Side-chain swaps in a minibinder for bacterial deoxycytidine triphosphate deaminase

The surface in question, on bacterial deoxycytidine triphosphate deaminase, is a patch of strands and loops that mixes charged, polar and hydrophobic side chains. The binder is an 87-residue miniprotein. Every structure and effect on binding here comes from a computer prediction, not a measurement.

Target sequence: MKTRTDYNLRQIPGLPGFDKKGIRTISIPRVEQISTNSLKVEKVELSEEYTRIDIIHYADPKYISGGWVHVRPETFIRASGSTQRLGLLNVINVPIARTKHYYRHVNDRIAFSLFFPALPKNVKSIDMIEKLNGGENYFNIYGIRTRDIDNGPMQLSFLSFN

Starting binder: SYSDEKIEEIAKKAVEKLEELKKKNEITIKIKGTPIEITLFKIKKIIDITVYGLSKEDQIKFAYYFEKKLKETGGKYKENLNVTLSQ

Predicted complex (target, then binder):
């Protein structure tokens, strides 16, 4: 009779793939309010070490070449209703003020990522704020749902009927 | 899960709101008394619709009724309709 271990390898820290546990991803989360209609939250990643928010920003058709984008270094997140601010740690694929990414065409877009410290456990909703009480010229996103998602969203995309 | 009639009603409401996207870039529809929320978002000719609060079964029903109602508006959309269902 042979007895070989029947255990999977999940309990060995450091193996390839093990570090992916403890990362929770929310695709296209519900959002209560966005300060500007040129932003879309594509994904939120939650881990014990960081919070990552993936954003798509779209060029502004009011400008001949689509305008520009950057993120202010004072940007922070908070659990909705909390006074604790978690400051921006790093970015991917977007400049921090005062550098700007200029679009070349009104149909251009950029996908970028913002990194913040890890949220407390069991946070149900977060805000991302570039400038408190700022208007539509700032990236303020309120009520990004990070829990209470029993069913993922569905998405439909199509061309308009022009 | 919801009745077929309820899902069809919700899909019809979403199609009816498409005309408002000529004047707005984003519209949110909250279905009273349910967790269902529909966000319509337009950039140039692309329309993105995101529907929250539906089970997988109801997402399939919604897609069917939405396409049916969209056809009733003129029929120029089926070849370009991409649907992503989630779990």
């Amino acid at each position: 009779m042979k007895t070989r271990t029947d255990y999977n390898l999940r309990q060995i820290p450091g193996l390839p793939g093990f570090d992916k546990k403890g990362i929770r991803t929310i695709s296209i989360p519900r959002v209560e309010q966005i300060s500007t209609n040129s932003l879309k939250v594509e994904k939120v990643e939650l881990s014990e070490e960081y919070t990552r928010i993936d954003i798509i920003h779209y060029a502004d058709p009011k400008y001949i070449s689509g305008g520009w984008v950057h993120v202010r270094p004072e940007t922070f997140i908070r659990a909705s209703g909390s006074t604790q601010r978690l400051g921006l740690l790093n970015v991917i694929n977007v400049p921090i003020a005062r550098t700007k990414h200029y679009y070349r065409h009104v149909n251009d877009r950029i996908a970028f990522s913002l990194f913040f410290p890890a949220l407390p456990k069991n946070v149900k909703s977060i805000d991302m704020i570039e400038k408190l009480n700022g208007g539509e010229n700032y990236f303020n996103i309120y009520g990004i749902r990070t829990r209470d998602i029993d069913n993922g969203p569905m998405q439909l995309s199509f061309l308009s009927f022009n | 899960s919801y009745s077929d009639e309820k899902i069809e009603e919700i899909a019809k409401k979403a199609v009816e709101k498409l005309e408002e996207l000529k004047k707005k870039n984003e519209i949110t529809i909250k279905i009273k008394g349910t967790p269902i929320e529909i966000t319509l978002f337009k950039i140039k000719k692309i329309i993105d619709i995101t529907v929250y609060g539906l089970s997988k079964e109801d997402q399939i029903k919604f897609a069917y009724y939405f396409e049916k109602k969209l056809k009733e508006t003129g029929g120029k959309y089926k070849e370009n309709l991409n649907v992503t269902l989630s779990q």

Each candidate carries swaps in the binder and is compared with the template, the best design so far. The first template is the starting binder, which the model cannot place reliably on the target.

1. True or false: the K44D/I49M/Y52A candidate binds the target less tightly than the template does. Prediction: true, it binds less tightly. The swaps make a loop lysine acidic and, on the binder's third strand, put in a flexible methionine and remove an aromatic ring. Neither design docks convincingly, so contacts cannot explain the drop. The template stays.

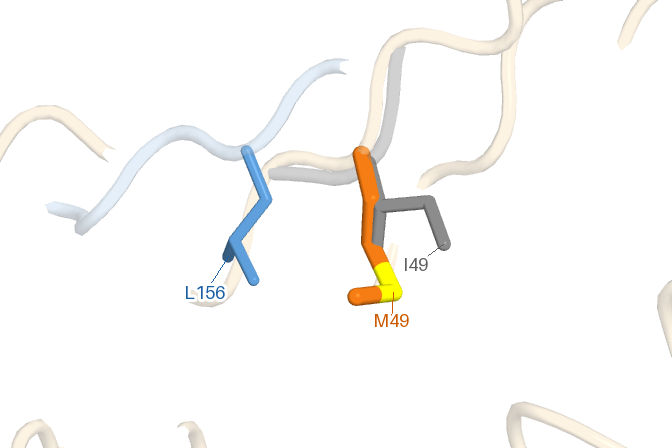
I49M near target L156, with the old binder overlaid on the new pose; in close-ups the old side chain is gray, the new one orange and target residues blue. Dashes in these pictures mark polar contacts in a single prediction; some don't hold up in repeat predictions, and the text doesn't count them.

2. For K45V, indicate the direction of any change in binding. Prediction: downward, binding deteriorates. A binder loop trades a long, charged side chain for a short, branched one. With the placement uncertain before and after, the cause is unclear, and the swap is dropped.

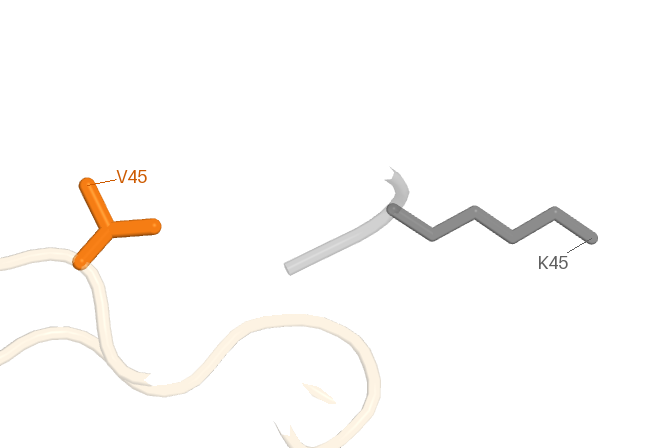
K45V, with the old binder overlaid on the new pose and no target residue near enough to draw.

3. True or false: D4E/N25R/N82Q would cost the binder some of its binding. Prediction: true, binding is lost. Side chains lengthen in the first helix, a loop and the fourth strand, and position 25 gains a positive charge. There is still no dependable complex to interpret, and the starting binder remains the template.

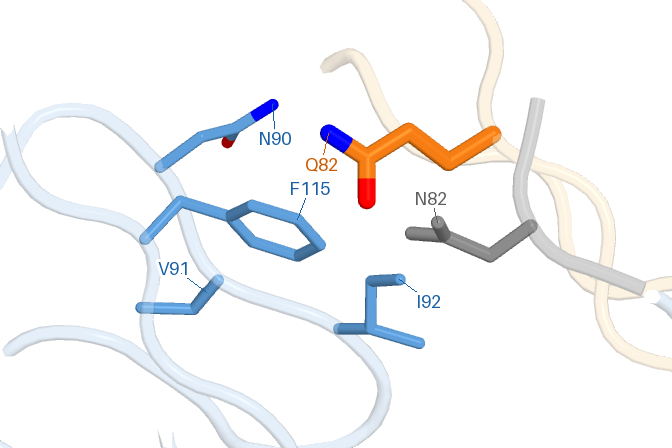
N82Q near target N90, V91, I92 and F115, with the old binder overlaid on the new pose.

4. True or false: E26Q/T28I/N80K binds less tightly than the template. Prediction: false, it binds more tightly. A credible pose emerges. On the binder's first strand, Q26 hydrogen-bonds to the backbone of target V31, while I28 grazes target V31 and E32. Loop residue K80 brushes target S157 and F158. Removing a negative charge near target E32 may help, though no swap is tested alone. This becomes the template.

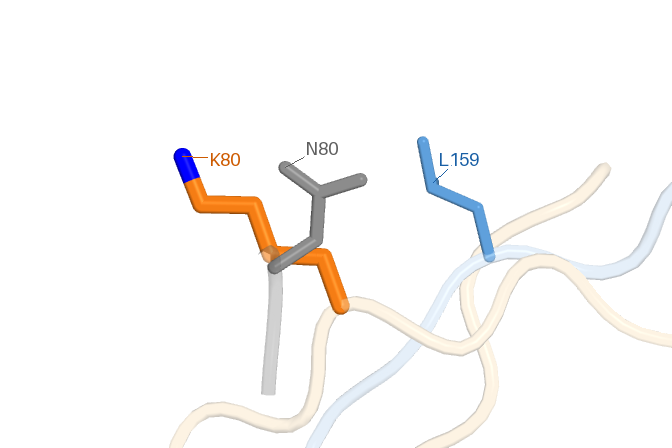
N80K beside target L159.

5. For E37W/Y52E/G53N, which way does binding move, if at all? Prediction: sharply downward. In the template, E37 on the second strand forms a salt bridge with target R30. Binder Y52 lies against target R30, D150 and P153 and hydrogen-bonds to the target's I28 backbone, while binder G53 bonds through its backbone to target D150. The candidate no longer docks reliably and is discarded. Losing the salt bridge, or replacing a ring with an acid near target D150, could be responsible.

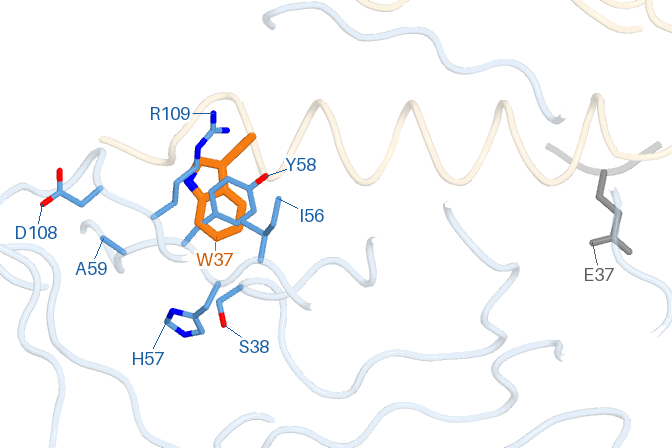
E37W overlaid on the template's pose, with target S38, H57, Y58 and R109 among the residues drawn.

6. True or false: I49R/L70I/L81Y would cost the binder some binding. Prediction: true, a great deal is lost. In the template, binder I49 and L81 rest on target L156 and F158, and L70 in the second helix also meets target F158. A charged arginine and a larger tyrosine probably suit this hydrophobic cluster poorly. The pose becomes uncertain, and the template is kept.

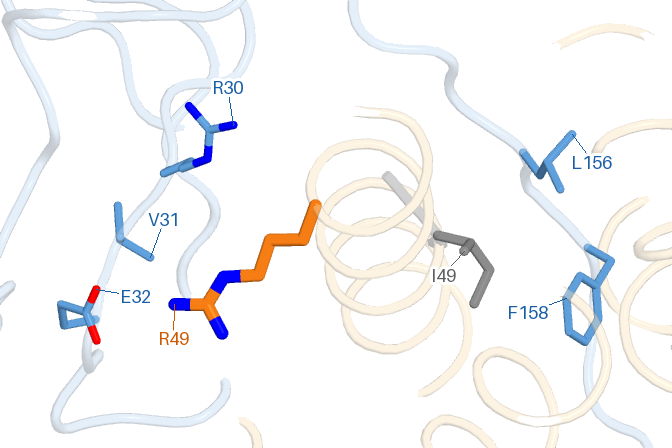
I49R overlaid on the template's pose, near target R30, V31, E32, L156 and F158.

7. True or false: I43S/L70I/T84L binds less tightly than the template. Prediction: true, far less tightly. Binder I43, on the second strand, sits against target S38 and Y58, and serine would cover less of them. Binder T84 pairs its backbone with target Q155, and leucine favors strands less than threonine does. L70I again alters a contact with target F158, but is never isolated. No trustworthy pose remains, and nothing is carried forward.

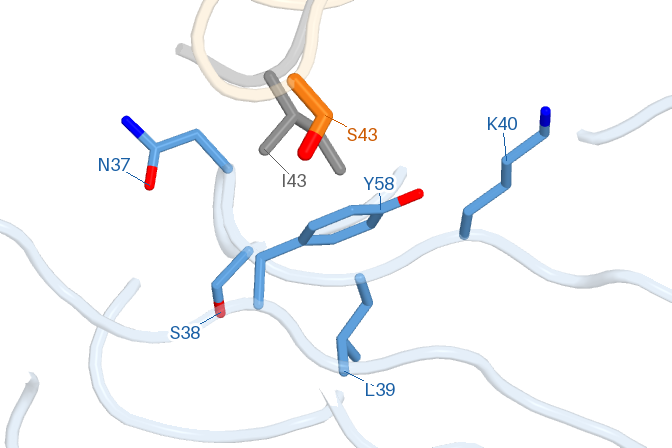
I43S overlaid on the template's pose, near target S38, K40 and Y58.

8. For F41R/K44N/D48E, indicate the direction of any change in binding. Prediction: strongly upward. On the second strand, F41 lay against target L39 and K40, whereas R41 lies along target I34 and hydrogen-bonds to the backbone of target T36 and L39. Arginine plausibly suits this spot because it offers both a long stem and hydrogen-bond donors. Binder N44 keeps the lysine's contacts with target A59 and P61. Binder E48 retains the salt bridge to target K40 and adds a hydrogen bond to target Q155. Elsewhere, binder E37 gains a salt bridge to target R145, while binder K30 loses one to target E32. The three swaps enter the template together.

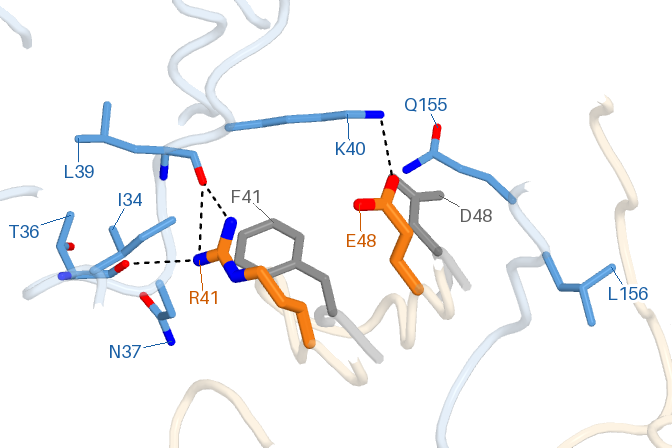
F41R and D48E with target I34, T36, L39, K40 and Q155.

9. True or false: G53K would cost the binder some binding. Prediction: false, it gains binding. This loop position keeps its backbone hydrogen bond to target D150, and the new side chain now rests on that residue. Neighboring binder Y52 adds contact with target P29 and a bond to the target's R30 backbone, although binder K78 loses its hold on target L159. No salt bridge appears at position 53, so added surface contact is the likelier explanation. K53 joins the template.

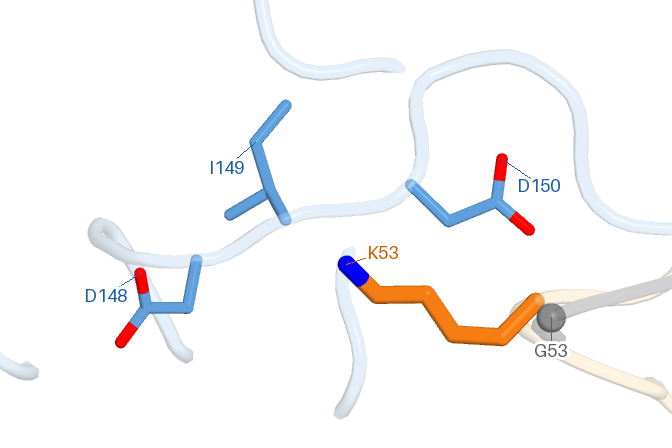
G53K beside target D148, I149 and D150.

10. True or false: Q26M/I49V/N82H binds less tightly than the template. Prediction: false, binding is roughly equal. Binder M26 leans on target E32 in place of glutamine's hydrogen bonds to the target's V31 and E32 backbone. The shorter V49 gives up side-chain contact with target L156 and F158 but keeps its backbone pairing with the former, as binder H82 does with target S157. Preserved strand pairing may explain the tolerance. The template is unchanged.

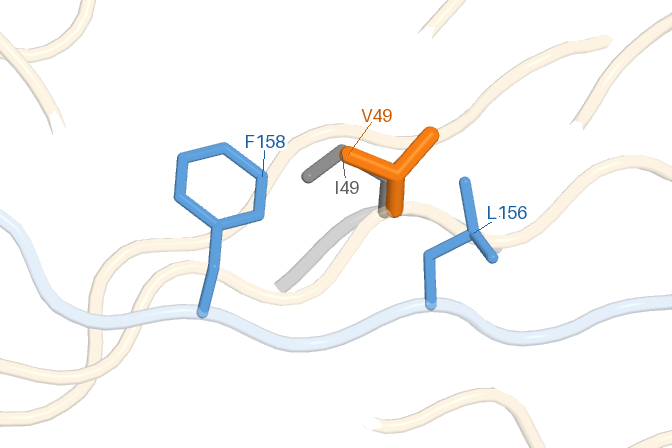
I49V beside target L156 and F158.

11. For E48D/K53F/F66I, which way does binding move, if at all? Prediction: upward, binding improves. Binder D48 keeps the salt bridge to target K40 and hydrogen-bonds to target S157 instead of Q155. The F53 ring covers target I149 as well as D150, a reasonable fit for a hydrophobic side chain. In the second helix, I66 meets target L156 and F158 as phenylalanine did, and its smaller size may be what lets binder A63 reach target M154 and L156. All three swaps are adopted.

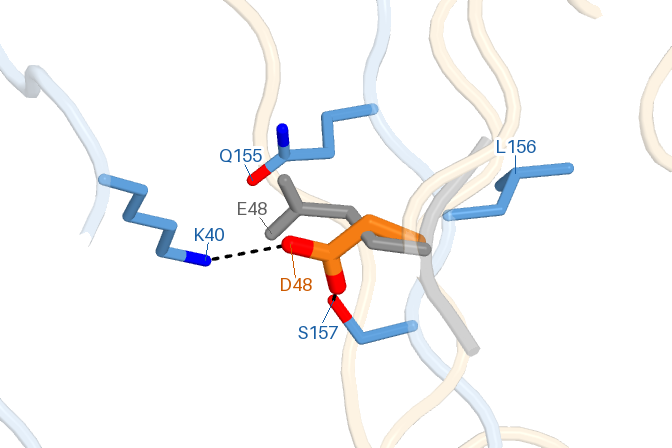
E48D with target K40, Q155, L156 and S157.

12. True or false: N25I would cost the binder some binding. Prediction: true, and the loss is large. In its loop, binder N25 hydrogen-bonds to target N37 and to the backbone of target T36. Isoleucine's side chain can do neither, which probably explains why this single swap leaves no reliable pose. N25 stays.

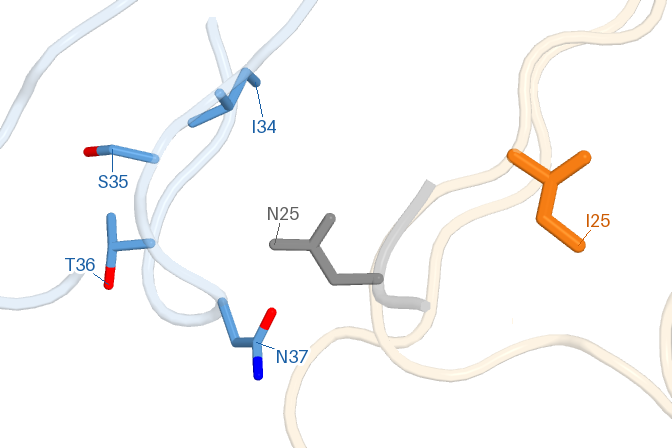
N25I overlaid on the template's pose, near target I34, S35, T36 and N37.

13. True or false: D48E binds less tightly than the template. Prediction: false, binding is about equal. Glutamate loses the hydrogen bond to target S157 but keeps the salt bridge to target K40. Either acid seems to serve, suggesting that the predicted gains in candidates 8 and 11 came mainly from their other swaps. The template keeps D48.

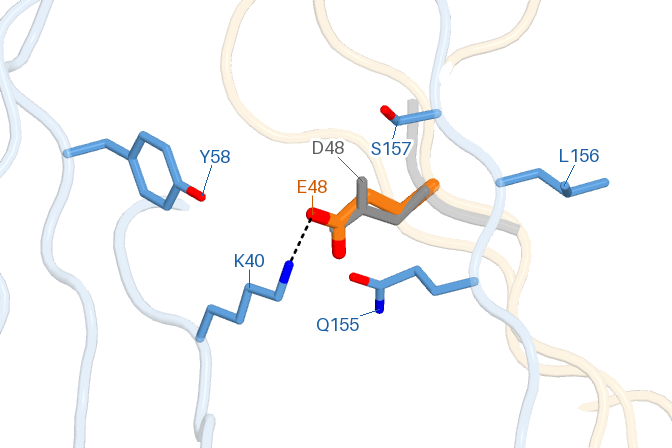
D48E with target K40, Y58, Q155 and S157.

14. For I28Q/L54R/K78M, indicate the direction of any change in binding. Prediction: steeply downward. In the template, binder I28 rests against target R30 and E32, and loop residue L54 only skims target D150. Binder K78 lies on target L159 and F161, pairing its backbone with the former. Polar glutamine may replace isoleucine's packing poorly, but the candidate has no dependable pose and the cause is unresolved. It is set aside.

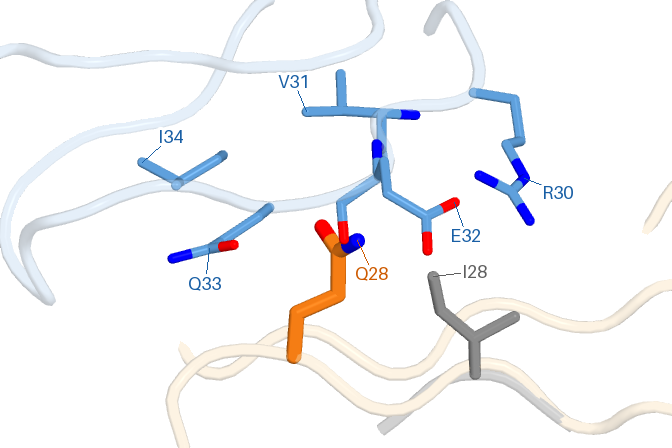
I28Q overlaid on the template's pose, near target R30, V31 and E32.

15. True or false: I49L/V51P/Y52R would cost the binder some binding. Prediction: true, much is lost. All three lie on the third strand, where I49 and V51 pair their backbones with target L156 and M154. Proline lacks the amide hydrogen used in strand pairing, and arginine at 52 would bring a positive charge near target R30. Either could account for the loss of a credible pose. The template stands.

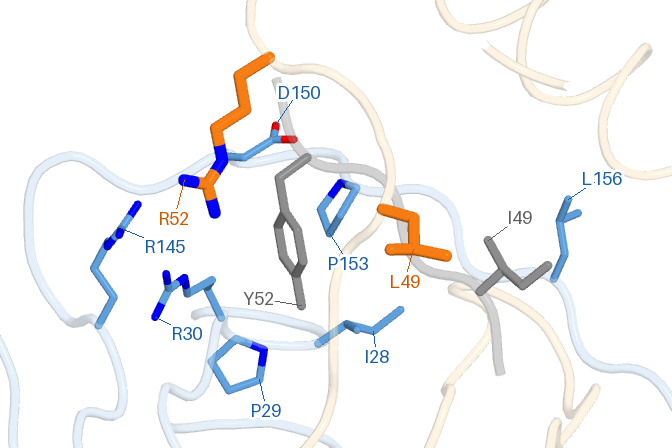
Y52R and I49L overlaid on the template's pose, with target P29, R30, D150, P153 and L156.

The best design overall is candidate 11, which differs from the start by E26Q/T28I/F41R/K44N/G53F/F66I/N80K. It is predicted to bind far better, with a confidently modelled interface.

Final binder: SYSDEKIEEIAKKAVEKLEELKKKNQIIIKIKGTPIEITLRKINKIIDITVYFLSKEDQIKFAYYIEKKLKETGGKYKEKLNVTLSQ

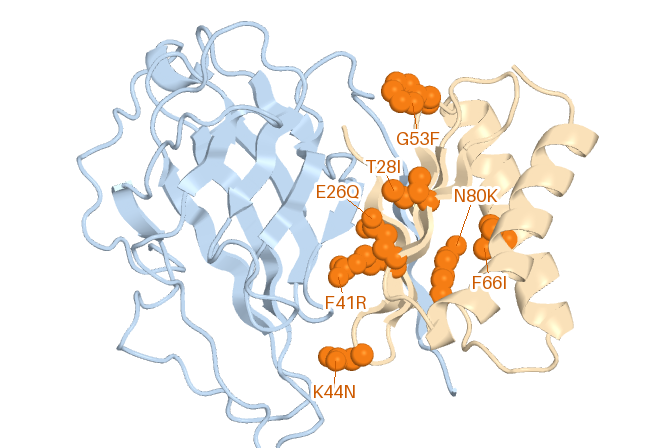
The final complex, with the target pale blue, the binder pale orange and side chains that differ from the start as orange spheres.

The predictions favor a binder whose third and fourth strands pair with the target stretch from M154 to F158, through the backbones of binder positions 47, 49, 51, 81, 82 and 84. Hydrophobic side chains at binder 49, 51, 62, 66, 70 and 81 cover target M154, L156 and F158.

Around that core, the predictions favor asparagine at binder 25 for target T36 and N37, and either acid at binder 48 for target K40. Binder 53 does better with a sizeable side chain against target D150 than with glycine. Less directly supported, because their swaps came in groups, are the binder's I28, E37 facing target R30 and R145, R41 reaching the target backbone, I43 against target Y58, and Y52 against target P29 and P153.

The clearest thing to avoid is losing the hydrogen-bonding side chain at binder 25. The grouped swaps also argue against proline in a pairing strand, charge in the hydrophobic cluster, and removing the ring at binder 52.